# Mutations in a minibinder against a DUF2442 domain-containing protein

The target is a bacterial DUF2442 domain-containing protein.

Target sequence: MFLQIVDVEWGDRYRLRLWFSDGREGVADLAESVVEGVFEALQDVALFRQVRVDGELGTVQWPNGLDFAPEYLYFLAFREDGDLQEQFRQWGYLGNEVAVGGG

Starting binder sequence: QTLFEKHTKKFEDALKEHPDYEVVMAPARVSKSGKRYIFRALLKRKDPNKKPPALSIRKVVDVNSETVPFRATPDPQ

Predicted structure:
């Protein structure tokens, strides 16, 4: 039940092509992900492009030790897939706006 | 008892430091090589109008290590 990233390829700027353990491939754009906090260090593209998959961790990692959750990168890669919207809501990446209600 | 159980307890305690979040998943396992413990958690903020809406906690520790700090890092949203 653990989503993993099995491979990664730097595309350009802050885009990564990712291969996931469920057999899907997609592109995650991390431009908004690196704007603040601990991830600001990844704004340096020379550092950003050094991304690698740590096979035991099951996700991408940079030389400075940062990583992202595979679920977050999956969300970025497939955020428009209608079949995945409920999953993304359950993971906390979407609000409850479609179902109304909450506030 | 075991180092795995000790680290699991520390990981569970670290999750409790985030009362504004609920745990969506928190798998813990031994790596394929058997040399590392892998702890992951995804936490979802209870109030969907507050940021950050999710936190990710991930720690990889050597099976022989007695001490490992844990920290939460918000997912950028």
């Amino acid at each position: 039940m653990f989503l993993q990233i099995v491979d990664v390829e730097w595309g350009d700027r802050y885009r990564l092509r990712l291969w996931f353990s469920d057999g899907r491939e997609g592109v995650a754009d991390l431009a908004e992900s690196v704007v603040e906090g601990v991830f600001e260090a990844l704004q340096d593209v020379a550092l950003f492009r050094q991304v690698r998959v740590d096979g035991e961790l099951g996700t991408v990692q940079w030389p400075n030790g940062l990583d992202f959750a595979p679920e977050y990168l999956y969300f970025l890669a497939f955020r428009e897939d209608g079949d995945l919207q409920e999953q993304f809501r359950q993971w906390g990446y979407l609000g409850n706006e479609v179902a109304v209600g909450g506030g | 008892q075991t180092l795995f159980e000790k680290h699991t307890k520390k990981f569970e305690d670290a999750l409790k430091e985030h009362p504004d979040y609920e745990v969506v998943m928190a798998p813990a396992r031994v790596s394929k090589s058997g040399k590392r413990y892998i702890f992951r958690a995804l936490l979802k903020r209870k109030d969907p109008n507050k940021k950050p809406p999710a936190l990710s906690i991930r720690k990889v520790v050597d099976v022989n290590s007695e001490t490992v700090p844990f920290r939460a890092t918000p997912d950028p949203q």

None of these binders has been made or assayed; all structures and outcomes are predictions.

## Arg40→Met

The Arg40→Met mutant ranks worse than the starting design, which remains the current lead. On the binder's second strand, Arg40 forms a salt bridge with target Glu71, hydrogen-bonds to the backbone of Leu3 and rests against Pro70. Methionine offers neither the charge nor a hydrogen-bond donor, which may explain why the mutant cannot be placed reliably on the target.

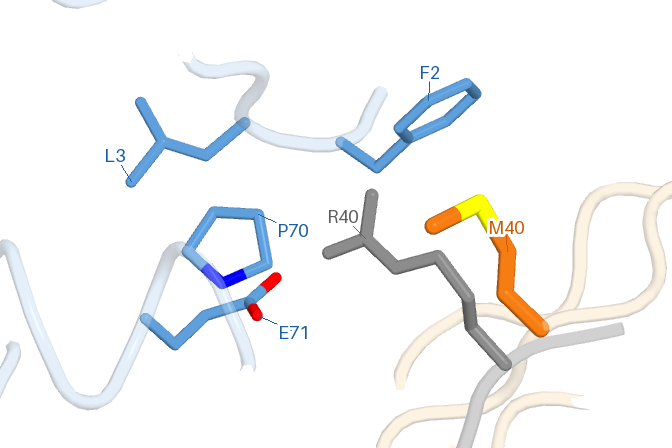
Arg40→Met, with the old side chain in gray, the new one in orange, and target Phe2, Leu3, Pro70 and Glu71 in blue. Throughout, dashed lines are the polar contacts of just the one model drawn; the description keeps to bonds found in a majority of the models.

## Ala54→Val

Predicted affinity rises sharply with Ala54→Val, and this mutant becomes the current lead. Alanine, on the binder's third strand, touches target Tyr93; valine keeps that contact and also reaches Gly92. Its extra methyl groups probably fill space against this target loop, and a β-branched residue is well suited to a strand.

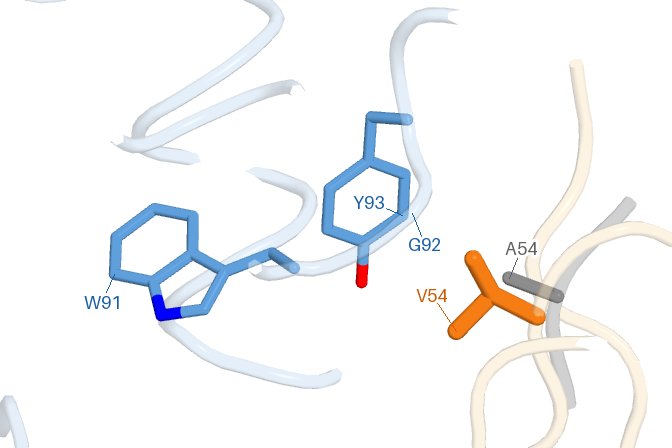
Ala54→Val beside target Trp91, Gly92 and Tyr93.

## Leu42→Ala/Val60→Leu

Leu42→Ala/Val60→Leu scores far below the current lead and is dropped. Binder Leu42, on the second strand, lies against target Glu71 and Trp91, while Val60, on the third, meets target Leu57. The mutant gives no dependable model of the complex. Alanine could leave a cavity, or leucine could crowd the target, but the pair does not separate these effects.

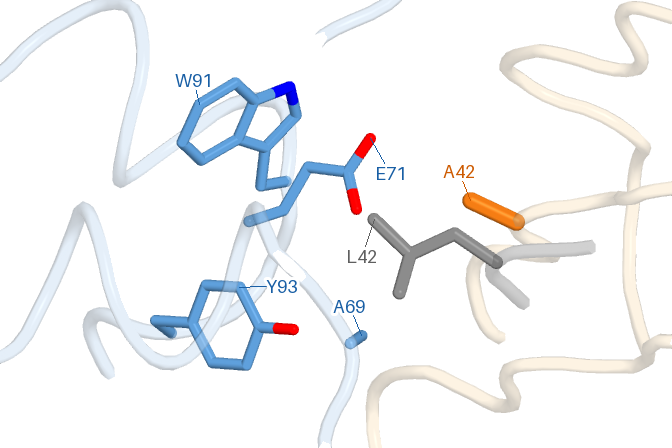
Leu42→Ala with target Ala69, Glu71, Trp91 and Tyr93.

## Arg29→Trp/Lys44→Phe

Arg29→Trp/Lys44→Phe is predicted to be very harmful, and neither mutation is kept. On the binder's first strand, Arg29 contacts target Phe2 and hydrogen-bonds to the Glu56 backbone. On the second, Lys44 bonds to the backbone of target Arg89 and leans on Gly92. Both mutations exchange a flexible, charged chain for a bulky aromatic one, and with the mutant's placement uncertain, either could be responsible.

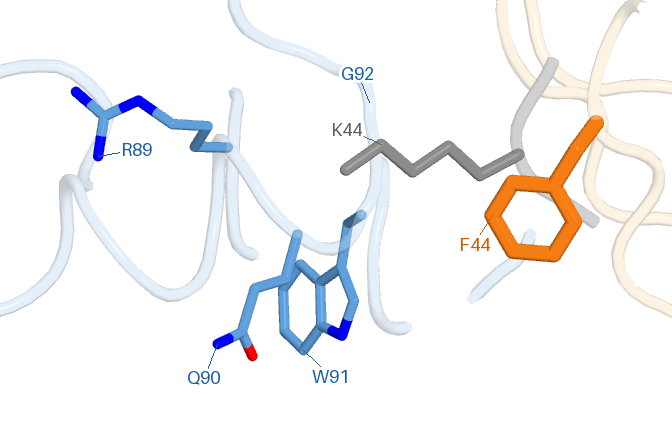
Lys44→Phe near target Arg89, Gln90, Trp91 and Gly92.

## Leu42→Met/Asp75→Leu

With Leu42→Met/Asp75→Leu, predicted binding is weaker, so the current lead stands. Met42 retains leucine's contacts with target Glu71 and Trp91 and adds Tyr93. In the binder's C-terminal loop, Asp75 sits against target Tyr72 and Tyr93 and hydrogen-bonds to the latter, whereas Leu75 merely grazes target Asp67. Binder Arg36 also loses its salt bridge and packing with target Glu56, and binder Arg58 its packing against target Asp67. Losing the aspartate's contacts is a plausible cause, though neither mutation is tested alone.

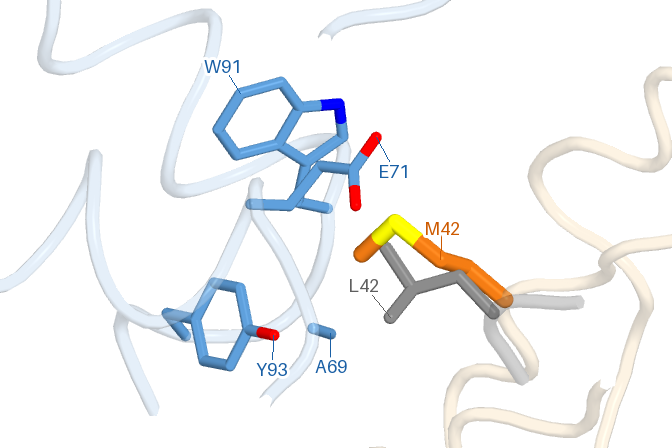
Leu42→Met alongside target Ala69, Glu71, Trp91 and Tyr93.

## Leu42→Trp

Leu42→Trp ranks far worse than the current lead, and leucine stays. No reliable bound arrangement emerges for this mutant. The space leucine occupies against target Glu71 and Trp91 is probably too tight for a rigid indole ring.

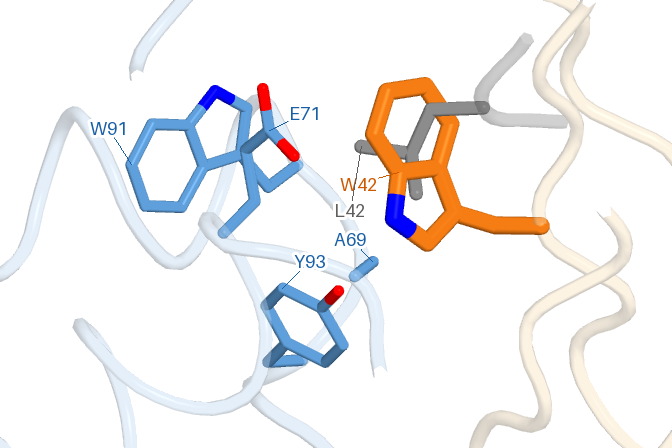
Leu42→Trp with target Ala69, Glu71, Trp91 and Tyr93.

## Lys44→Glu

Predicted affinity falls steeply with Lys44→Glu, which is set aside. The binder's lysine donates a hydrogen bond to the backbone of target Arg89, near the C-terminal end of a helix, where exposed carbonyls favor a positive charge. Glutamate reverses the charge and cannot donate that bond. This is a likely explanation, although the mutant has no trustworthy complex to inspect.

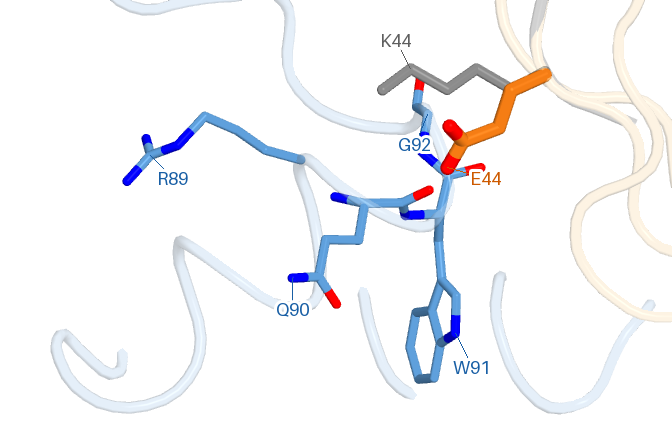
Lys44→Glu, superimposed on the earlier design's pose, with target Arg89, Gln90, Trp91 and Gly92.

## Val24→Ile/Lys44→Trp

Val24→Ile/Lys44→Trp scores far below the current lead and is not carried forward. Val24, on the binder's first strand, touches target Trp91, close to where binder Lys44 meets Arg89 and Gly92. Where the new side chains would sit is unresolved. Given the glutamate result, I suspect the loss of lysine, but the larger isoleucine may contribute.

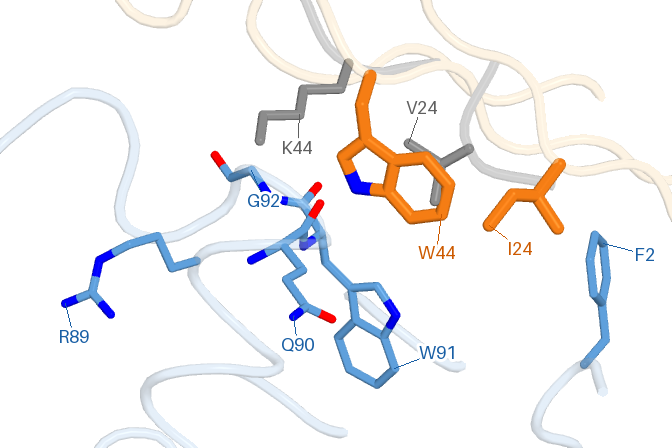
Val24→Ile/Lys44→Trp with target Phe2, Arg89, Gln90, Trp91 and Gly92.

## Lys44→Gln

Lys44→Gln makes predicted binding much weaker, so lysine is retained. Glutamine could in principle donate a hydrogen bond to the backbone of target Arg89, yet the mutant finds no convincing position on the target. Since glutamine is shorter and neutral, the site seems to need lysine's reach, its charge or both.

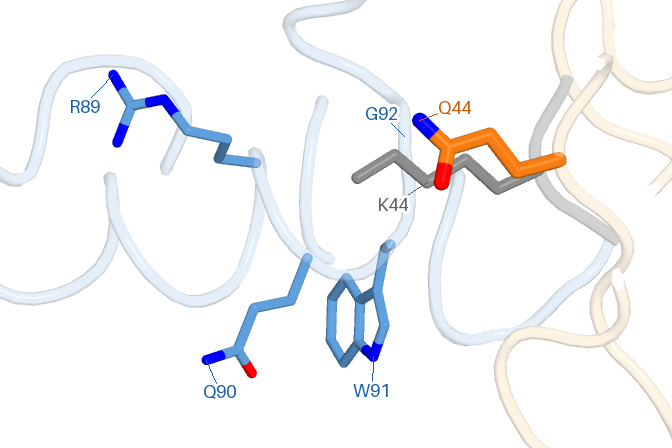
Lys44→Gln beside target Arg89, Gln90, Trp91 and Gly92.

## Pro27→Glu/Pro53→Arg

Pro27→Glu/Pro53→Arg is predicted to be helpful, and both mutations join Val54 in the current lead. Their own contacts hardly change: Glu27, on the first strand, lies against target Phe2 as proline does, and position 53, on the third, only brushes target Gly92 either way. Nearby, binder Met25 gains contacts with target Met1 and Phe2, and binder Lys44 moves its hydrogen bond from the backbone of target Arg89 to that of Gln90.

Proline lacks a backbone NH and fits poorly in a regular strand, so these replacements may let the sheet settle more comfortably against the target. Neither can be credited individually.

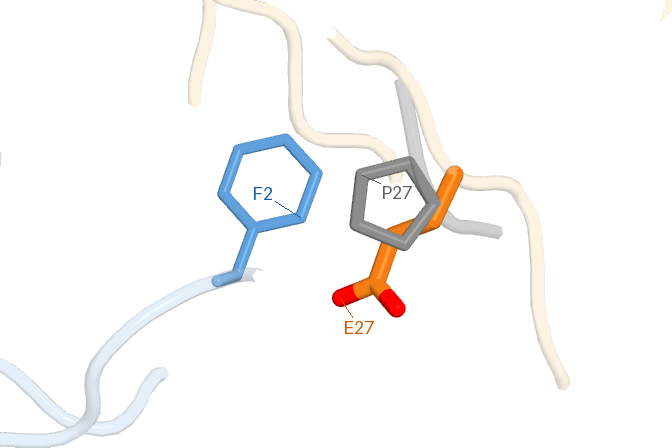
Pro27→Glu next to target Phe2.

## Val54→Gln

The Val54→Gln mutant ranks far worse, and valine is kept. Glutamine preserves the packing against target Gly92 and Tyr93 and even adds a hydrogen bond to the Gly92 backbone, so the contacts do not explain the result. Possibly that bond fails to repay the cost of taking an amide out of water and giving up valine's strand preference.

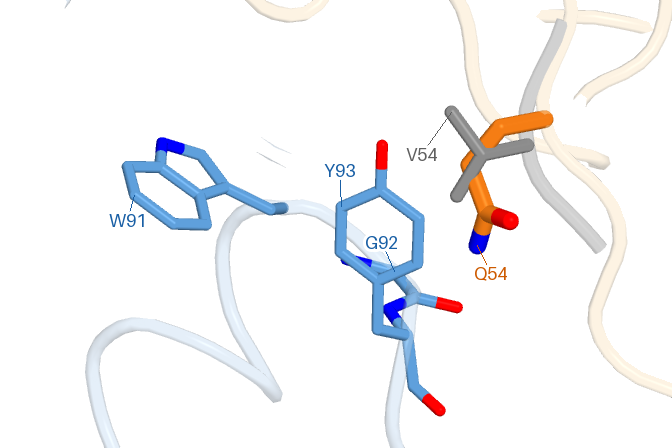
Val54→Gln with target Trp91, Gly92 and Tyr93.

## Val60→Ala

Val60→Ala scores above the current lead and takes its place. Valine rests on target Leu57, which alanine scarcely reaches, and the backbone of binder Pro76 loses a hydrogen bond to target Tyr72. These losses offer no obvious reason for the gain. Relief of crowding near Leu57 is conceivable, and would be compatible with the earlier double mutant carrying Leu60.

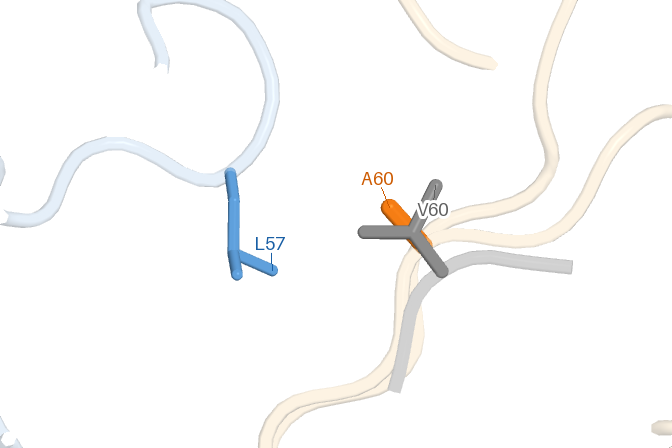
Val60→Ala near target Leu57.

## Glu27→Asp/Arg36→His

Glu27→Asp/Arg36→His ranks about level with the current lead and is not adopted. Asp27 still touches target Phe2. On the binder's second strand, Arg36 forms salt bridges with target Asp54 and Glu56; histidine gives these up but hydrogen-bonds to Glu56 and stays packed against it.

Target Glu56 also loses its packing with binder Ser31 and its bond to the backbone of binder Ser33, while binder Arg40 releases the backbone of target Leu3. The unchanged ranking suggests that these contacts are dispensable here, or that the mutations offset each other.

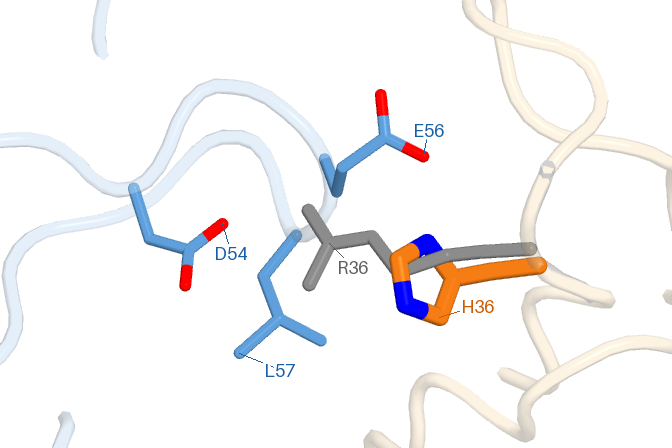
Arg36→His with target Asp54, Glu56 and Leu57.

## Leu43→Met

Leu43→Met is predicted to be harmless but no better, leaving the current lead unchanged. Neither side chain makes lasting contact with the target, probably because this second-strand position faces away from it. Elsewhere, binder Arg58 gains contact with target Thr59, while binder Thr73 and Pro76 lose theirs with target Phe39 and Glu36, respectively, to no evident net effect.

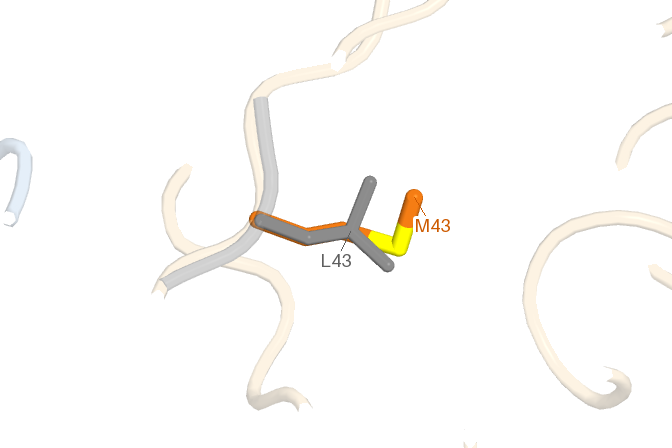
Leu43→Met, with no target residue near enough to be drawn.

## Lys44→Leu

Predicted affinity falls a long way with Lys44→Leu, and the mutation is discarded. In the current lead, lysine bonds to the backbone of target Gln90 and lies along Trp91 and Gly92. Leucine keeps only the Gly92 contact. Binder Val24, Pro52 and Pro76 also part from target Trp91, Leu94 and Glu36, respectively, although binder Ile38 picks up target Leu57. Nonpolar packing apparently cannot replace a charged donor at this helix end.

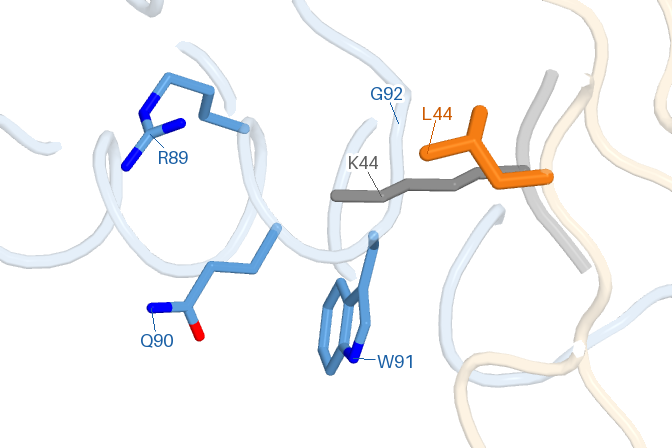
Lys44→Leu alongside target Arg89, Gln90, Trp91 and Gly92.

## Lys44→Arg

Lys44→Arg scores about the same as the current lead, which keeps its lysine. Arginine reproduces the bond to the backbone of target Gln90 and the packing along Trp91 and Gly92, and binder Pro52 gains contact with target Gly95. It is the only tolerated replacement among those tried here, supporting the inference that the site needs a long, positively charged side chain.

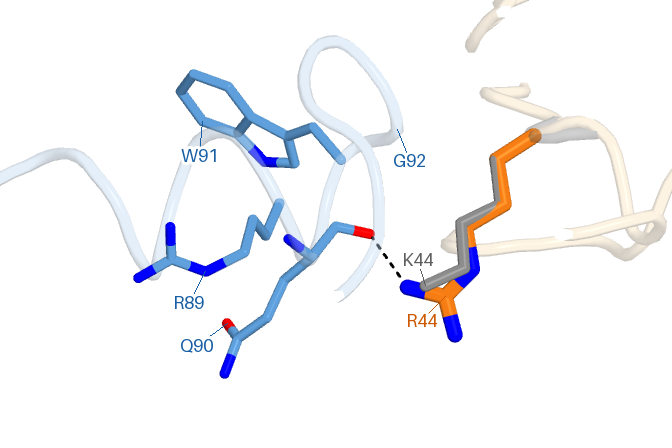
Lys44→Arg with target Arg89, Gln90, Trp91 and Gly92.

## Pro27→Glu/Pro53→Arg/Ala54→Val/Val60→Ala

The best design of the series carries these four mutations. It ranks far better than the start, and its interface is modelled with confidence.

Final binder sequence: QTLFEKHTKKFEDALKEHPDYEVVMAEARVSKSGKRYIFRALLKRKDPNKKPRVLSIRKAVDVNSETVPFRATPDPQ

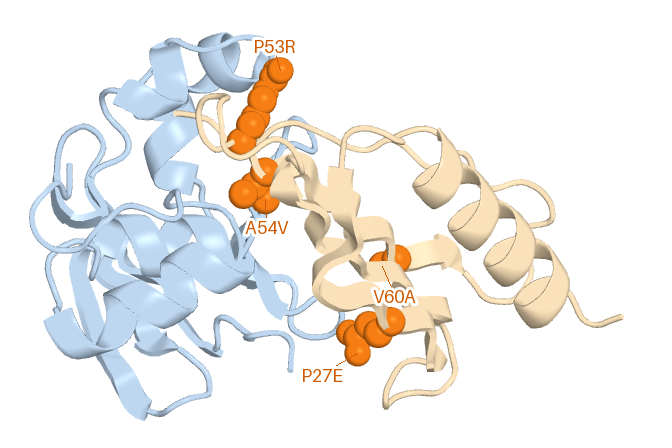
The whole final complex, with the target in pale blue, the binder in pale orange and side chains that differ from the start as orange spheres.

## What this target wants from a binder

The clearest preferences lie around target Gln90 to Tyr93. There the predictions favor lysine or arginine at binder position 44 to bond to the helix end, a compact nonpolar valine at 54 against Gly92 and Tyr93, and a medium-sized leucine at 42 against Glu71 and Trp91. They also favor arginine at binder position 40 opposite target Glu71, alanine over valine at 60, and Glu27 with Arg53 over the two strand prolines.

Other modelled contacts are less directly tested. Binder Ser31, Ser33 and Arg36 surround target Glu56, binder Arg58 pairs with target Asp67, and binder Val24 and Met25 cover target Trp91. In the binder's tail, Asp75 hydrogen-bonds to target Tyr93, and Pro76 nestles against target Phe39, Phe68 and Tyr72.

The predictions argue against neutral or acidic residues at binder position 44, tryptophan at 42, glutamine at 54 and methionine at 40. Nor do they simply reward added contacts: Gln54 gains a hydrogen bond and ranks far worse, while Ala60 gives up packing and ranks better.